Designing a minibinder for a bacterial DUF448 domain-containing protein

An arginine in a loop is the most distinctive residue of this site on a bacterial DUF448 domain-containing protein: the starting 85-residue minibinder meets it with both hydrophobic and acidic side chains. Structures and outcomes here are all computed predictions, not laboratory measurements.

Target sequence: MPGSRIIERRCVVTREVGDRDALVRLVRDPEGRVFVDYNHRLPGRGAWVTPRRDCLELLERKPGMLQRPLRGKVDTAGLLERVRAANIRAVEDALTLAARSGVLVGGKDGVRAALSQQEAAALVLASDISPRRGEDLRGRAKDLPCFTLHLDTATLGHRLGKGPRAALAVRRSKISRRLLRELRRQELLR

Starting binder: SEEELENMTPEELIEELENEEDEEIIGKIMLQLIKFAEKLVKKKGGKEAFKKILEIAAALYAKVGDVEAVEYLIYVAKYLLKKYK

Modelled complex:
Amino acid sequence: MPGSRIIERRCVVTREVGDRDALVRLVRDPEGRVFVDYNHRLPGRGAWVTPRRDCLELLERKPGMLQRPLRGKVDTAGLLERVRAANIRAVEDALTLAARSGVLVGGKDGVRAALSQQEAAALVLASDISPRRGEDLRGRAKDLPCFTLHLDTATLGHRLGKGPRAALAVRRSKISRRLLRELRRQELLR
Amino acid sequence: SEEELENMTPEELIEELENEEDEEIIGKIMLQLIKFAEKLVKKKGGKEAFKKILEIAAALYAKVGDVEAVEYLIYVAKYLLKKYK
């Protein structure tokens, strides 16, 4: 079967098998500190975990769950916050890529049109969007996933090379998959 | 190949990371960077080795933007400095 390689891993907490790209890899350094290998670049043995708040909290409470997969005693202090921080950076990078690739629709009329025409895969809101504006757009999005960013309206617009952006529609596209994955992870990590 | 990786400079290894998508090969490249750091620590000693490792880490960050990989390299370098003096 040319051109396709699906790599699956088992979550150390849930024991469910899933797509490697849906999991976060953890590695152990020589002194037993657990590192978040968010981008799958670190050498050595890894353990895999669903990037969900309860899974990471469990590993913080019970670091022994990682002892066999990582072949040693481990220190998991601050693991949840470190995964959250990595996810935040990944969302920002994915936003920049999506903006450069033309898959983000901004502006009041543009977002509403993309939602009404069913061209959007998700609605994305700035952290400081007014409750009324946000509620209106969520209603228009119907069953679409809706995400609220850590970025405020001004910062979001600046990152996109545009004026202020309170909301974006994310187009259905292969290119959008990374952004959507990171946004879904952000929700799981809350 | 592992033979090719062993003969690469840190700059060449970082260039390979930017273009590589196979996680097994990426892990081997990162391992070679760590081995290079270990050789620096053994050969040059503390301050000079760490300065060069920081230059490598800066180059790595500039090329791939991976904070966790950079932190890991620096952390392992500090560990190696304690291990070898």

That arginine, R41, lies in the target loop running from N39 to P43. The site also includes strand residues F35 and V36, a loop bearing P30 and E31, and further arginines. The binder presents mainly helices 3 and 5. Every substitution is made in the binder, and each variant is built from and compared with the incumbent, the best design so far.

1. Q: What happens with L31Y and I34F in helix 3, plus Y72I in helix 5? A: The variant ranks far lower. Originally all three residues touch target P43, and Y72 also reaches target D29, F35 and L42. The variant cannot be placed reliably, so crowding at P43 and loss of the aromatic ring at 72 are only possible causes.

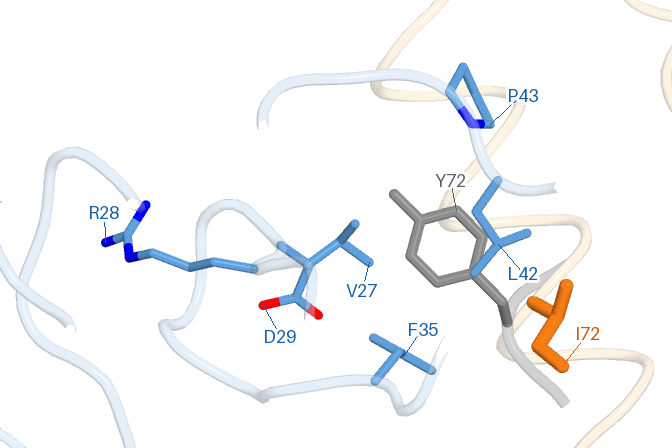
Y72I is shown near target F35, L42 and P43, with the old side chain gray, the new one orange and target residues blue. Throughout, dashed lines are the polar contacts of just the one model drawn; the description keeps to bonds found in a majority of the models.

2. Q: How does D66E, in the loop before helix 5, fare alongside Y72R and Y75L within that helix? A: Computed binding goes down sharply. The incumbent's D66 hydrogen-bonds to target N39 and forms a salt bridge with R41, while both tyrosines lie against target F35. No dependable arrangement emerges for the variant, and no single substitution can be blamed.

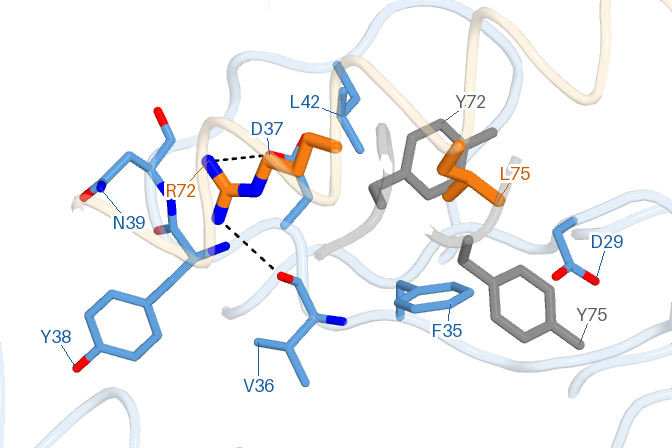
Y72R and Y75L appear with target D29, F35 and L42.

3. Q: What does Y72W, an exchange of one aromatic for another, do alone? A: It gives a poorer predicted binder. Tryptophan keeps target F35, L42 and P43 but loses D29, suggesting that tyrosine's smaller ring and polar tip better suit this hydrophobic patch with an acidic edge.

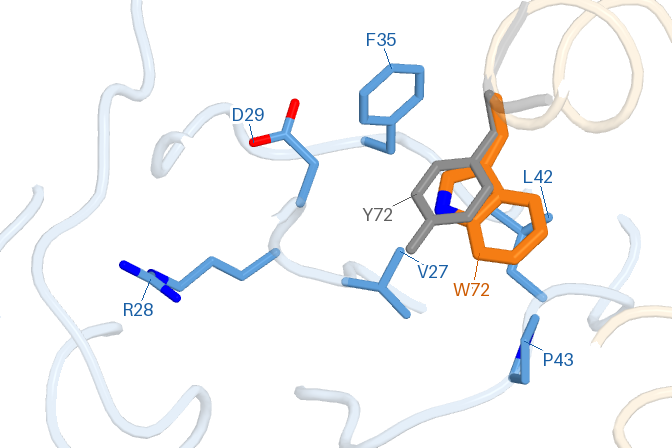
Y72W is drawn among target D29, F35, L42 and P43.

4. Q: What about G27R in helix 3? A: It is predicted to stabilize the complex, and this variant becomes the incumbent. Glycine only grazes target R41 and P43, whereas arginine lies along R25, R41 and L42. The added packing probably outweighs the repulsion from nearby target R25 and the loss of binder E68's contact with target V36.

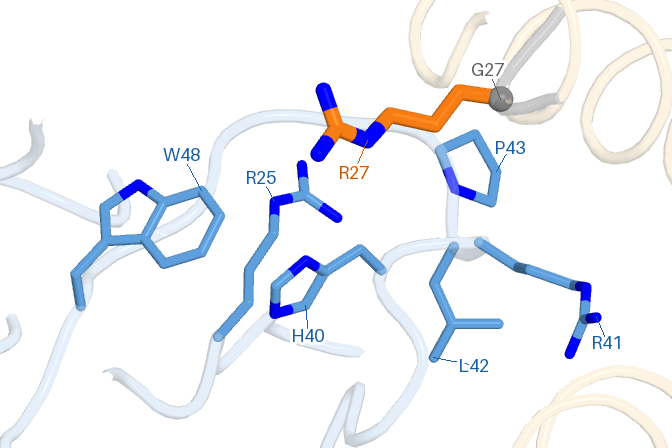
G27R is shown with target R25, R41, L42 and P43.

5. Q: Where does K82M, late in helix 5, rank? A: About level, so it is not kept. Lysine forms a salt bridge with target E31, while methionine finds no lasting partner. That charge pair seems to contribute little, as is common when water competes for both charges.

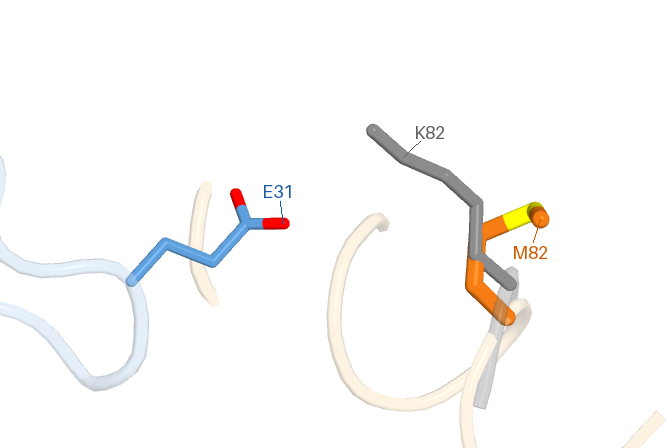
K82M appears beside target E31.

6. Q: What follows from E68K, a charge reversal in helix 5? A: It is predicted to destabilize the complex greatly. The salt bridge to target R89 disappears, and lysine rests against target F35 instead. Binder Y75 shifts from target F35 toward D29 and P30, while binder V64 and Y72 lose target R41 and P43, respectively. A positive charge near the target's arginines plausibly unsettles the wider interface.

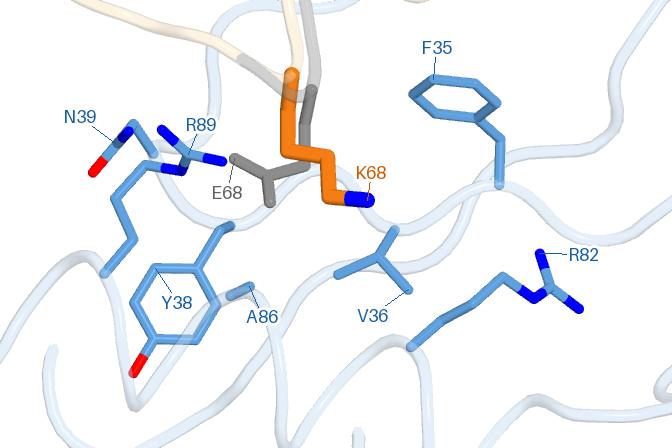
E68K is drawn with target F35, V36, R82 and R89.

7. Q: How does the design respond to I34V in helix 3? A: Computed binding is essentially unchanged, and the incumbent stays. Isoleucine sits against target P43, which the shorter valine scarcely reaches, so close packing from this position appears dispensable.

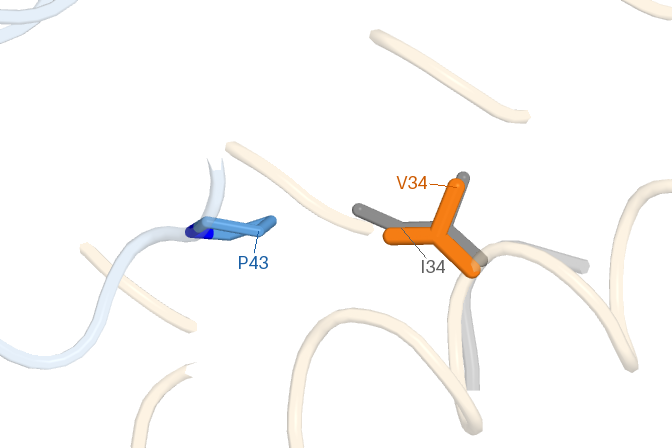
I34V is shown near target P43.

8. Q: And if I34V comes with E23P and R27G, also in helix 3? A: The variant ranks lower. Proline still touches target R20 but gives up the glutamate's salt bridge to it and the hydrogen bond to target H40. Glycine surrenders the packing against target R25, R41 and L42. The earlier single substitutions point to R27G more than I34V, while the share of E23P is unknown.

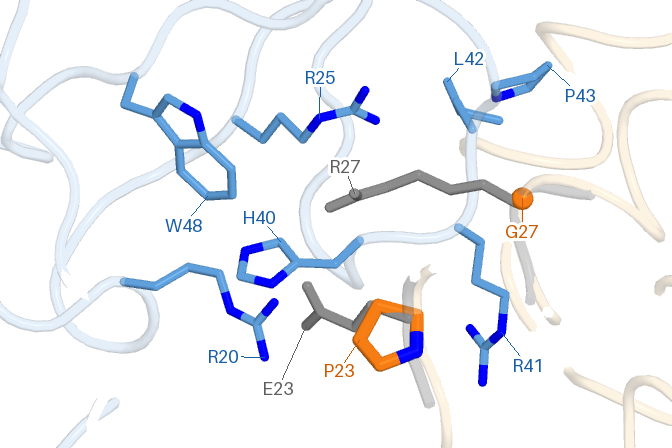
R27G and E23P appear with target R20, R25, H40 and R41.

9. Q: What do V67Q, Y79N and K82T do in helix 5? A: Computed binding goes down. Q67 hydrogen-bonds to target R89, N79 to target E31, and binder Y75 to target D29. However, Y79's packing against target P30 and E31 is gone, as is K82's salt bridge. That bridge seemed dispensable before, so the new hydrogen bonds may be failing to repay the lost ring, though Y79N is not tested alone.

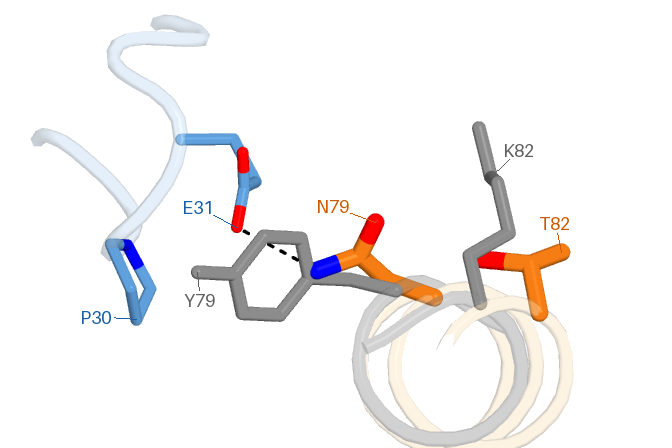
Y79N and K82T are drawn beside target P30 and E31.

10. Q: What is the effect of D66P in the loop between helices 4 and 5? A: The result is a far poorer predicted binder, with no trustworthy placement on the target. Proline can reproduce neither the aspartate's hydrogen bond to target N39 nor its salt bridge with R41, and it also restricts the backbone. Either effect could explain the drop.

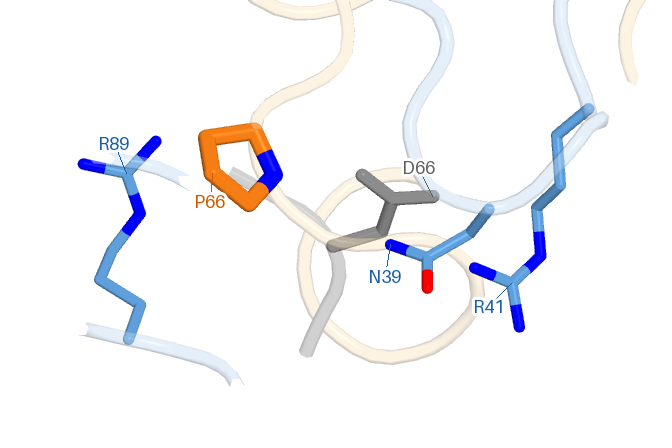
D66P is shown with target N39, R41 and R89, the variant overlaid on the earlier design's pose.

11. Q: How does Y72W fare now that the binder carries R27? A: It again ranks lower. As before, tryptophan holds target F35, L42 and P43 but lets go of D29. The repeat supports a preference for tyrosine's particular shape and polarity.

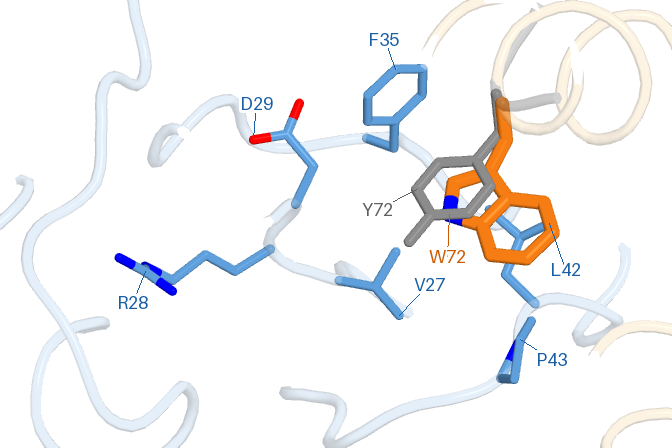
Y72W appears with target D29, F35, L42 and P43.

12. Q: What comes of V64L in helix 4 with V67A and A69I in helix 5? A: Together they are predicted to destabilize the complex strongly. L64 still meets target R41, and A67 still meets target R89. Position 69, which only brushed target L42, now presses on R41, while binder M30 and D66 lose their packing against that arginine. Extra bulk may be displacing its established partners.

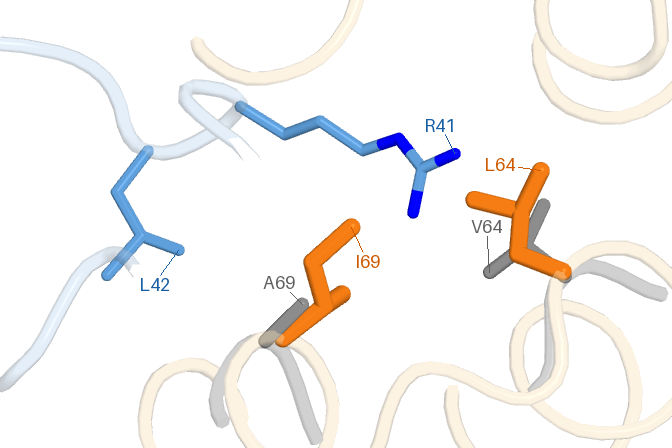
V64L and A69I are drawn with target R41 and L42.

13. Q: How does V76N, a polar substitution in helix 5, compare? A: Computed binding goes up, making this the incumbent. Valine rests on target P30, whereas asparagine only skims D29 and P30. Elsewhere, binder E68 and E71 gain packing against target V36 and F35, respectively, while E23 loses its packing against target R20 and Y72 against target D29. A small resettling toward the strand may be responsible, since the local contacts do not explain the gain. Losing D29 is therefore unlikely to be the whole explanation for Y72W.

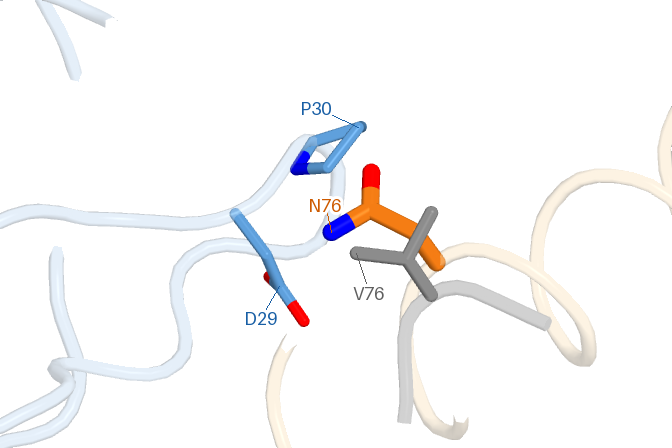
V76N is shown beside target D29 and P30.

14. Q: What does A59L in helix 4 change? A: The ranking holds about steady, and the substitution is left behind. Neither side chain engages the target consistently. Binder E71 loses contact with target F35 at no evident cost.

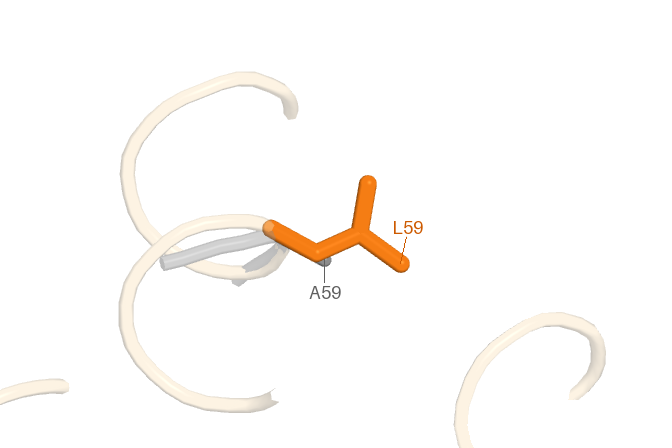
A59L is shown with no target residue near enough to draw.

15. Q: What about E21R in the loop before helix 3, E23I in that helix and E71L in helix 5? A: Computed binding falls steeply. Position 21 has no stable target contact either way. I23 loses the salt bridge to target R20 and the hydrogen bond to H40, while L71 keeps target F35 but loses a salt bridge to R82. Binder M30 and V64 also leave target R41, although Y72 gains contact with target D29 and the P43 backbone. Removing three acids and adding an arginine probably suits this positive surface badly, but the effects cannot be separated.

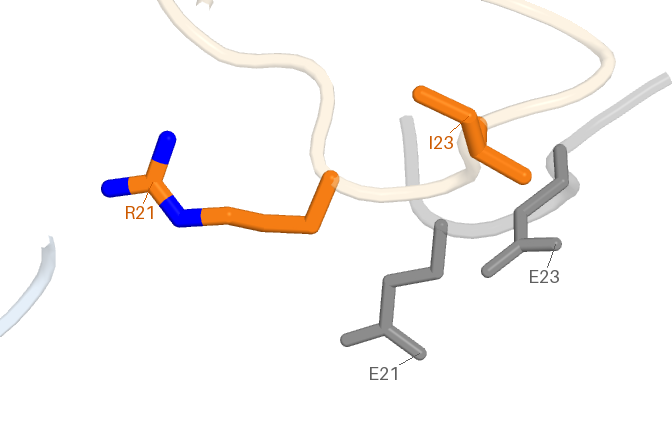
E23I and E21R appear with the old binder overlaid on the new pose and no target residue near enough to draw.

16. Q: How does E18A in helix 2 fare with V70T and E71M in helix 5? A: This is a better predicted binder and becomes the incumbent. Positions 18 and 70 have no persistent target contact before or after. M71 lacks the salt bridge to target R82 and hardly reaches F35. Meanwhile, target R89 trades its contact with binder V67 for a hydrogen bond to the backbone of binder G65. That bond may help, but the contacts do not clearly explain the gain or single out a substitution.

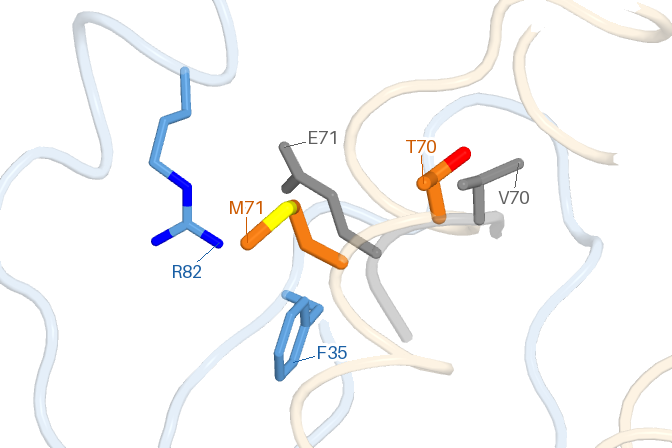
E71M and V70T are drawn with target F35 and R82.

This last incumbent is the best design overall. It carries E18A, G27R, V70T, E71M and V76N, ranks far higher than the start and has a confidently predicted interface.

Final binder: SEEELENMTPEELIEELANEEDEEIIRKIMLQLIKFAEKLVKKKGGKEAFKKILEIAAALYAKVGDVEATMYLIYNAKYLLKKYK

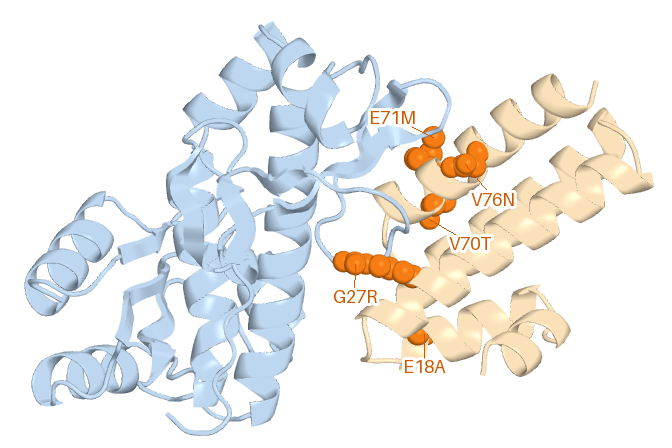
The whole final complex shows the target in pale blue and the binder in pale orange, with side chains that differ from the start as orange spheres.

The predictions favor a binder that wraps the target loop from N39 to P43. Binder I26, M30 and L31 supply hydrophobic packing there, arginine is preferred to glycine at 27, and aspartate at 66 pairs with target N39 and R41. Along helix 5, they favor tyrosine at 72 against target F35, L42 and P43. Binder Y75 and Y79 extend the aromatic surface toward target R33 and P30, though their value is inferred only from combined substitutions. Asparagine is preferred to valine at 76.

The predictions also favor acids facing the target's arginines: glutamate at 68, which pairs with R82 in the final model, and probably glutamate at 23, opposite R20 and H40. Binder positions 34, 59 and 82 tolerate the single substitutions tried, and the salt bridge from 71 appears optional. The changes to avoid are proline at 66, lysine at 68, tryptophan at 72 and, less certainly, extra bulk at 64 and 69 or the removal of several acids in favor of a more positive surface.